# Fitting a minibinder to a cold shock domain

The starting design is a 94-residue minibinder that lays three strands and their neighboring loops against its target, a cold shock domain-containing protein from a Chloroflexota bacterium.

Target sequence: MAQGTISKLTDRGFGFIKQEDGTELFFHRSQVDGDAFDSLTQGQSVTYEKGMGQRSGKEEAQKVSPS

Starting design: QTYTLKSAVIVYFPDDDIYLAYFDFEDENGKEITVPVVVDLREEDENGYYKVYETNEAIIKSAKGRAVVKDGKKMLRITIEVNGKYEKVYEEMQ

Structure prediction before any mutation:
């Protein structure tokens, strides 16, 4: 379980999390716990897990939740 | 600070009609850094450019995306500004 900050949140159902090392992870609304994407805001602290995107083979954020 | 673009992976999300692009960079110390960019096919401006969502202004200063014809195929061209120069990557569109 990692901690980060929402650096960009879009009205298209995805966003980006700035990790503690300064890098960014993509997340899709389907990866937000409790169907709560619409309650998130930019700058909000979140917890998440790193997982591999099956299409990309790159790390993405999963199980995103307010912290 | 100088970043070398080593590779890019571009994937299509059909339900959202977006392309998610991962740009793999190496800094001058050899550290690997991956930067995501999203191109939104549902928002196209009057000049044919798609809306682009980008982060990490320290590496990618700007990004553009549009459809072009390359080698007889419809391609998404993503142009990123890095190190004061433009880099182009291509992904065949449906």

In the middle, binder Phe13, Ile18, Leu20, Pro36, Val38 and Tyr53 cover an aromatic patch formed by target Phe14, Phe16 and Phe26. On one side, binder Val9, Val11, Tyr22 and Asp24 meet the target stretch from Arg55 to Glu60. Elsewhere, binder Asp16 and Asp40 engage target Arg12.

All structures and shifts in binding described here are computed predictions, not experimental observations. Each mutant is built on the current lead, initially the starting design, and compared with it.

## The target's aromatic patch

Problem: Binder Tyr53 reaches from a loop to target Lys8, Thr10, Phe14 and Phe16. What does Y53D do?

Solution: The mutant is predicted to bind worse and is set aside. Aspartate forms a salt bridge with Lys8 but leaves Thr10 and Phe16. The charge pair probably cannot replace the ring's broad coverage.

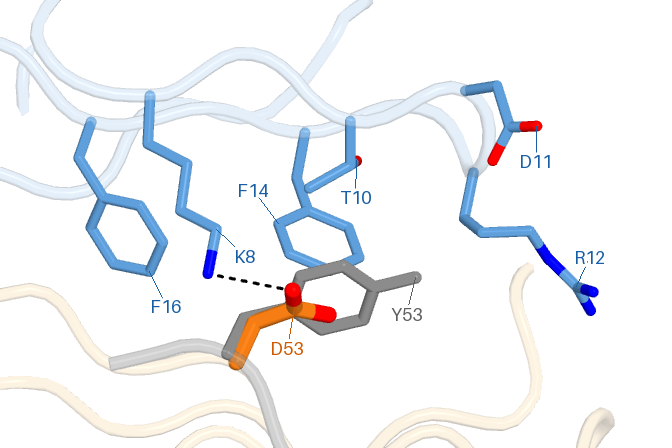
Y53D, with the old side chain gray, the new one orange, and target residues including Lys8, Thr10, Phe14 and Phe16 blue. In every panel, a dashed line is a polar contact in that particular model; only those that persist from model to model count as bonds in the text.

Problem: Leu20, on the binder's second strand, rests against target Phe26. How does L20A fare?

Solution: It is predicted to impair binding greatly, so leucine stays. Alanine still touches Phe26, but its lone methyl group likely leaves the space underfilled.

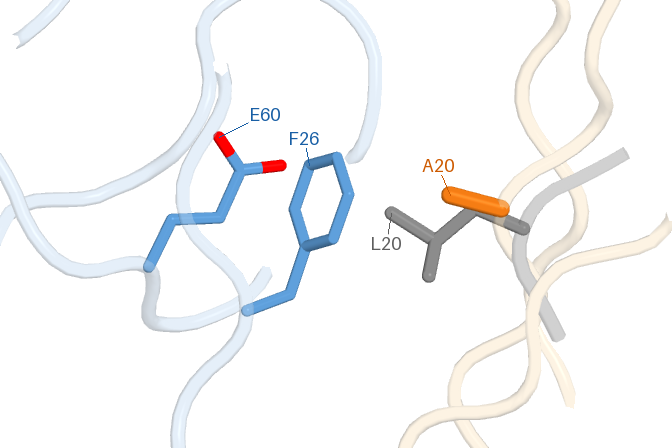
L20A beside target Phe26 and Glu60.

Problem: On the same strand, Ile18 touches target Phe14. What follows from I18F?

Solution: This change is predicted to improve binding, and the mutant becomes the current lead. The new ring contacts both target Phe14 and Phe26, suggesting that it covers the patch more fully.

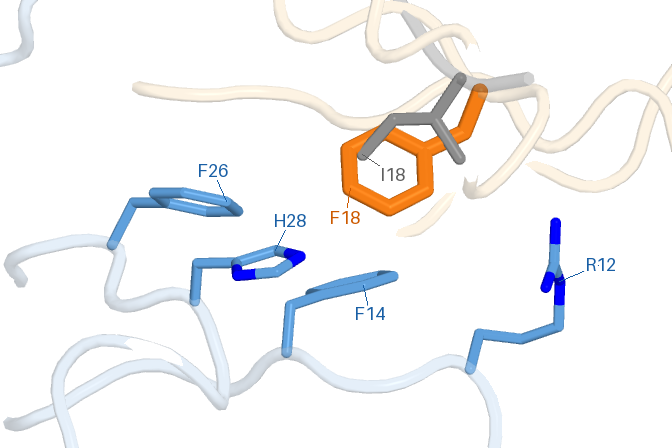
I18F among target Arg12, Phe14, Phe26 and His28.

## The binder's loops and first two strands

Problem: Binder Ala58 sits in a loop with no lasting target contact. Does A58K matter?

Solution: Predicted binding is about the same, and the change is not kept. Lysine also finds no stable partner, which probably explains the indifference.

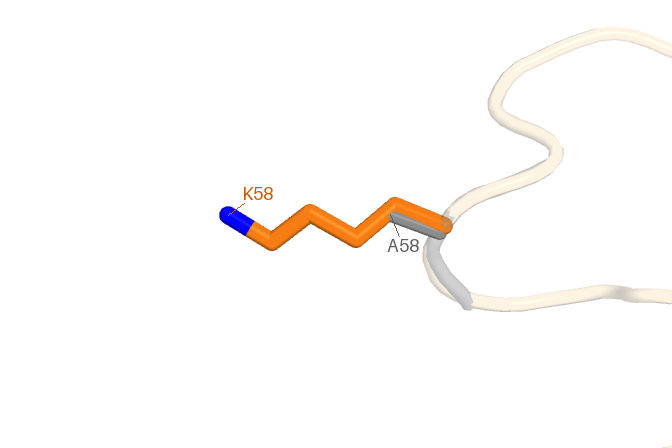
A58K, with no target residue near enough to draw.

Problem: Val11, on the binder's first strand, lies against target loop residues Arg55 and Ser56. What happens with V11S?

Solution: The mutant is predicted to bind far worse and is dropped. Serine hydrogen-bonds to the backbone of both residues, while binder Tyr22 loses target Glu60. The new bonds may not repay the loss of valine's nonpolar bulk and the cost of shedding water.

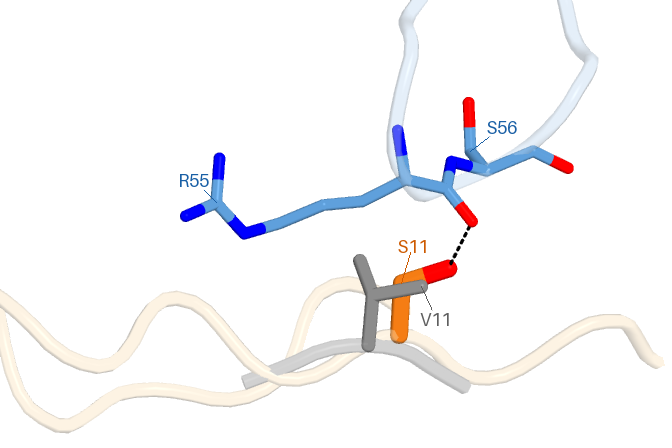
V11S against target Arg55 and Ser56.

Problem: Return to binder Leu20 and its partner, target Phe26. What about L20M?

Solution: Methionine is predicted to impair binding severely, and leucine again remains. The Phe26 contact persists, so contacts alone explain little. Together with alanine, this suggests that leucine's particular branched shape matters.

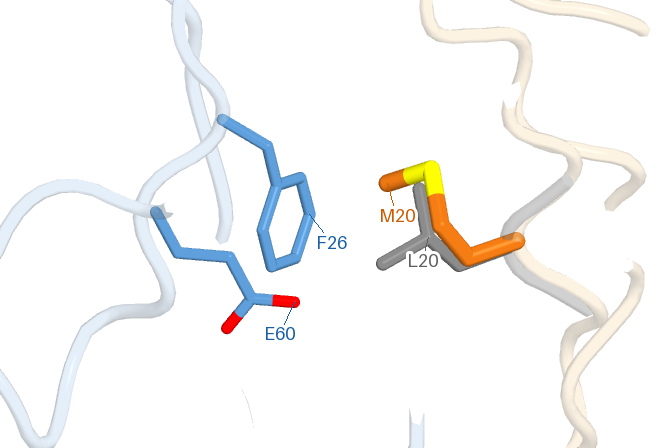
L20M near target Phe26 and Glu60.

Problem: Binder Phe13, on the first strand, touches target Phe26, His28 and Arg55, while binder loop residue Glu43 has no consistent partner. What does F13Y+E43N do?

Solution: The double mutant is predicted to bind better, and both changes enter the current lead. Tyr13 keeps the same neighbors and Asn43 stays unengaged. The contacts do not explain the gain, and neither change can be credited alone.

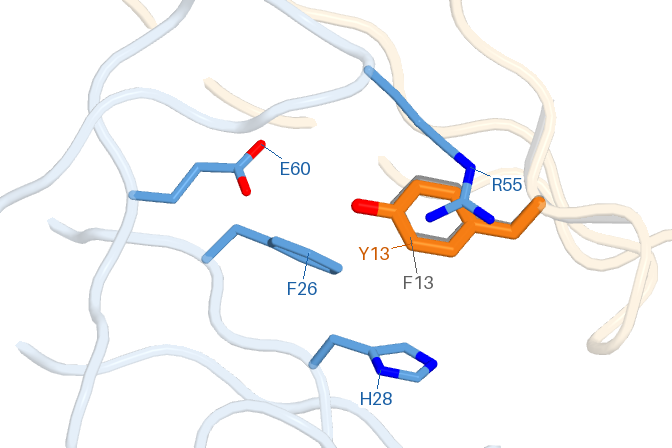
F13Y with target Phe26, His28, Arg55 and Glu60.

Problem: Binder Val11 still sits against target Arg55 and Ser56. How does V11E compare?

Solution: It is predicted to bind much worse, so valine is retained. Glutamate makes a salt bridge with Arg55 and a hydrogen bond to Ser56. As with serine, polar bonds seem a poor trade for a compact nonpolar fit.

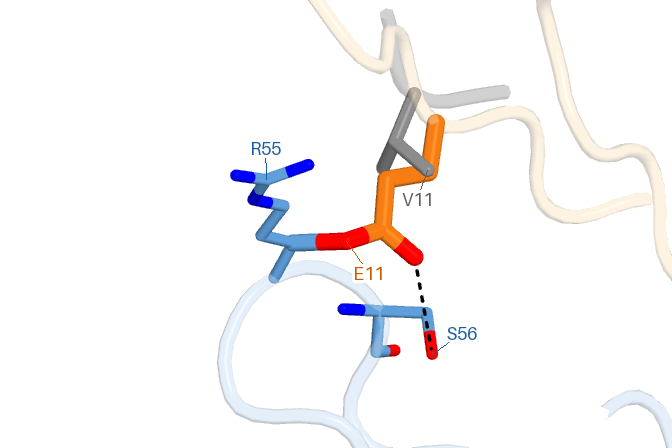
V11E facing target Arg55 and Ser56.

## Around the target's Lys58, Glu60 and Phe26

Problem: Asp24, on the binder's second strand, forms a salt bridge with target Lys58. What is the effect of D24E?

Solution: The change is predicted to impair binding sharply and is discarded. The bridge survives, leaving no obvious cause in the contacts. Perhaps the longer side chain makes it only with strain or a greater loss of freedom.

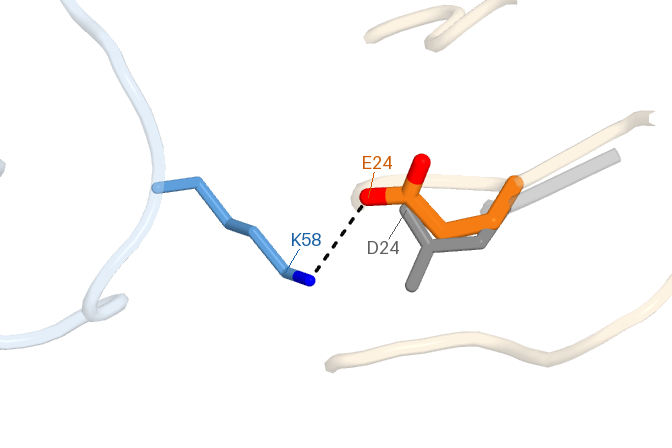
D24E opposite target Lys58.

Problem: Pro36, on the binder's third strand, leans on target Phe16. Where does P36K lead?

Solution: Binding is predicted to be essentially unchanged, and proline stays. Lysine keeps the Phe16 contact and hydrogen-bonds to the backbone of target Glu24, a gain possibly offset by pinning down a flexible chain.

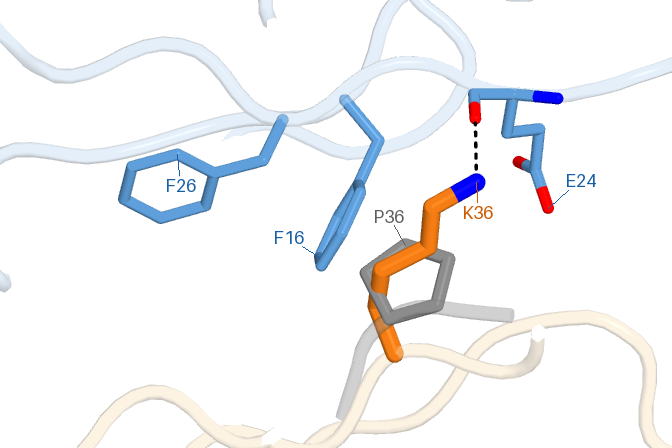
P36K alongside target Phe16, Glu24 and Phe26.

Problem: Tyr22, on the binder's second strand, touches target Ser56, Lys58 and Glu60, hydrogen-bonding to the last. What does Y22H bring?

Solution: Histidine is predicted to improve binding and joins the current lead. It gives up Ser56 but keeps the other contacts and the hydrogen bond. Binder Pro36 now reaches target Phe26, and binder Glu57 gains a backbone hydrogen bond to target Glu24, so the smaller ring may let the surfaces settle together.

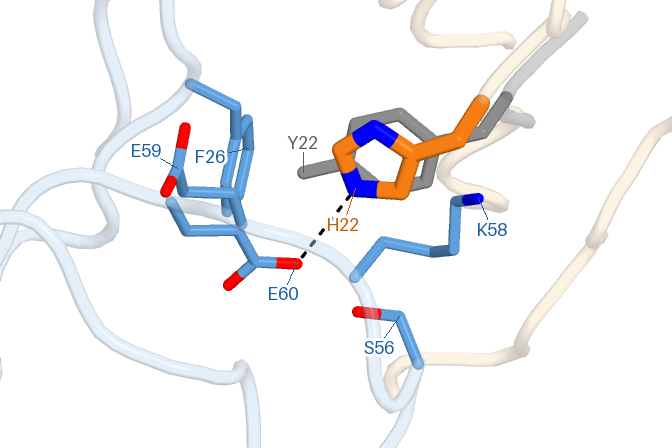
Y22H with target residues including Ser56, Lys58 and Glu60.

Problem: Binder Phe18 spans target Phe14 and Phe26, and binder Asp24 pairs with target Lys58. How does F18H+D24N fare?

Solution: This mutant is predicted to bind far worse, and neither change is kept. His18 touches only Phe14, Asn24 loses the salt bridge, and binder Tyr13 parts from target Phe26 and His28. Lost aromatic coverage, lost charge or both could be responsible.

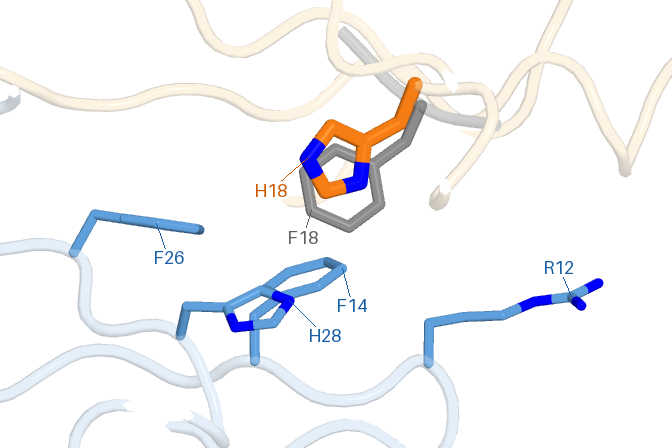
F18H amid target Arg12, Phe14, Phe26 and His28.

## The polar rim and the binder's third strand

Problem: In the current lead, binder Tyr53 contacts target Lys8, Thr10 and Phe14. What comes of Y53Q?

Solution: Glutamine is predicted to impair binding, so tyrosine remains. The new side chain hydrogen-bonds to Lys8 and still touches Thr10 and Phe14. Taken with aspartate, this points to the value of a broad aromatic surface.

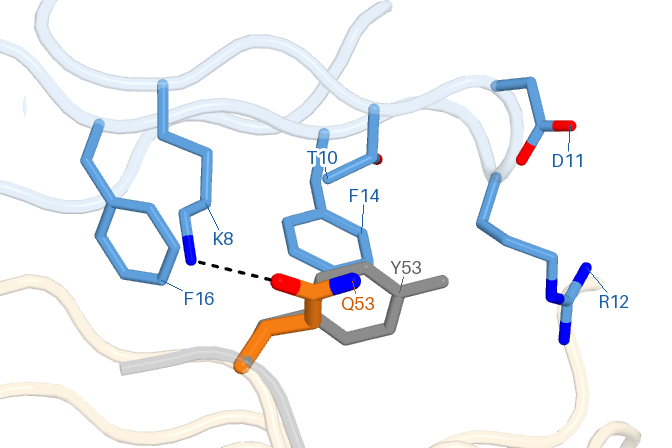
Y53Q near target residues including Lys8, Thr10 and Phe14.

Problem: On the binder's first strand, Val9 meets target Ser56 and Lys58; on its third, Asp40 forms a salt bridge with target Arg12. What about V9Q+D40W?

Solution: Together they are predicted to impair binding greatly, and both are dropped. Gln9 loses Ser56, Trp40 touches Arg12 without pairing charges, and the hydrogen bonds from binder Asp16 to target Arg12 and binder His22 to target Glu60 vanish. Both flanks seem to loosen, though the two changes cannot be judged separately.

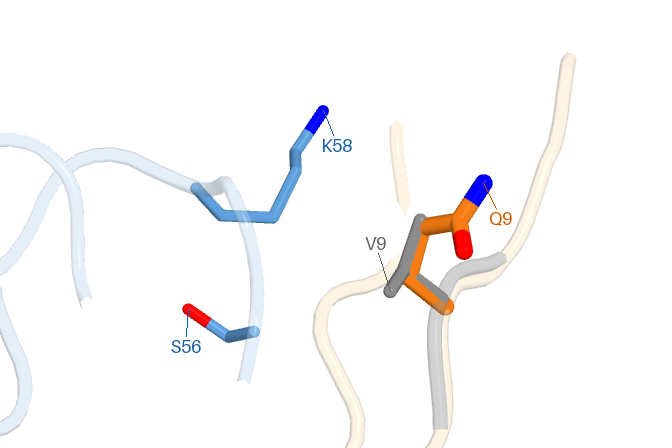
V9Q beside target Ser56 and Lys58.

Problem: Binder loop residue Asn56 makes a backbone hydrogen bond to target Glu24. What does N56D do?

Solution: The mutant is predicted to bind about as well and is not adopted. Aspartate brings a negative charge near Glu24, yet the bond persists, presumably because it relies on the backbone.

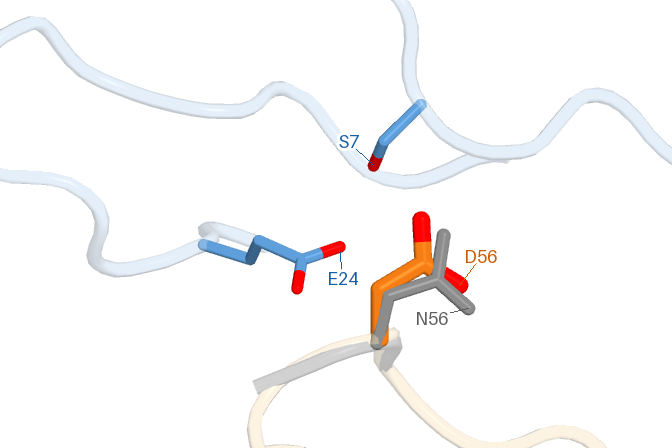
N56D next to target Ser7 and Glu24.

Problem: Val38, on the binder's third strand, touches target Phe14, Phe16 and Phe26. How does V38I compare?

Solution: It is predicted to bind worse, and valine stays. Isoleucine meets the same rings, so the contacts give no clear reason; its extra carbon may crowd a snug site.

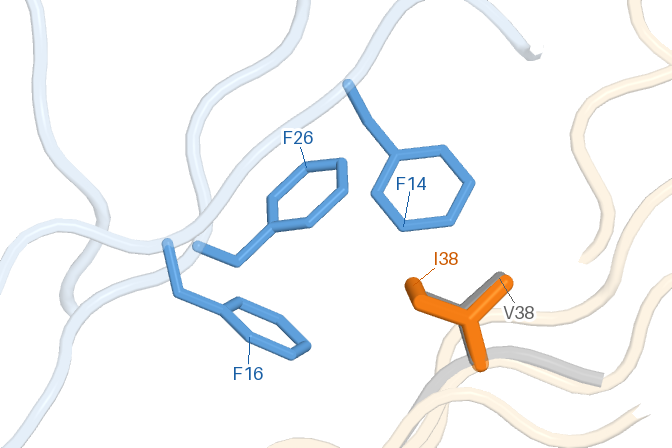
V38I against target Phe14, Phe16 and Phe26.

## The whole interface

The best design carries F13Y+I18F+Y22H+E43N. It is predicted to bind far better than the start, with a confidently modelled interface.

Final design: QTYTLKSAVIVYYPDDDFYLAHFDFEDENGKEITVPVVVDLRNEDENGYYKVYETNEAIIKSAKGRAVVKDGKKMLRITIEVNGKYEKVYEEMQ

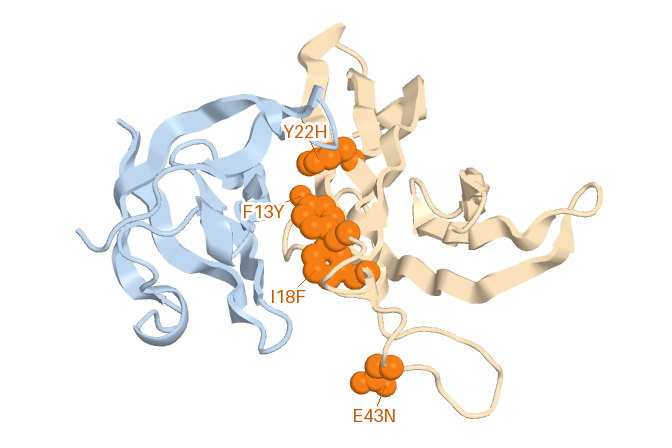
The final complex, with the target pale blue, the binder pale orange, and side chains that differ from the start as orange spheres.

What does this target want from a binder? Over its aromatic patch, the predictions favor closely fitted nonpolar surfaces: binder Phe18, Leu20 and Val38, with the ring of Tyr53 alongside. Binder Tyr13 is favored too, though tested only together with Asn43.

Along the target's Arg55 to Glu60 stretch, they favor a compact, nonpolar Val11 on the binder, His22 bonded to target Glu60, and the short Asp24 paired with target Lys58. Keeping binder Val9 and Asp40 looks prudent, although they were changed only jointly.

The predictions argue against reshaping binder Leu20 or Val38, lengthening Asp24, or trading Val11 or Tyr53 for polar side chains, even when the trade offers a new hydrogen bond or salt bridge.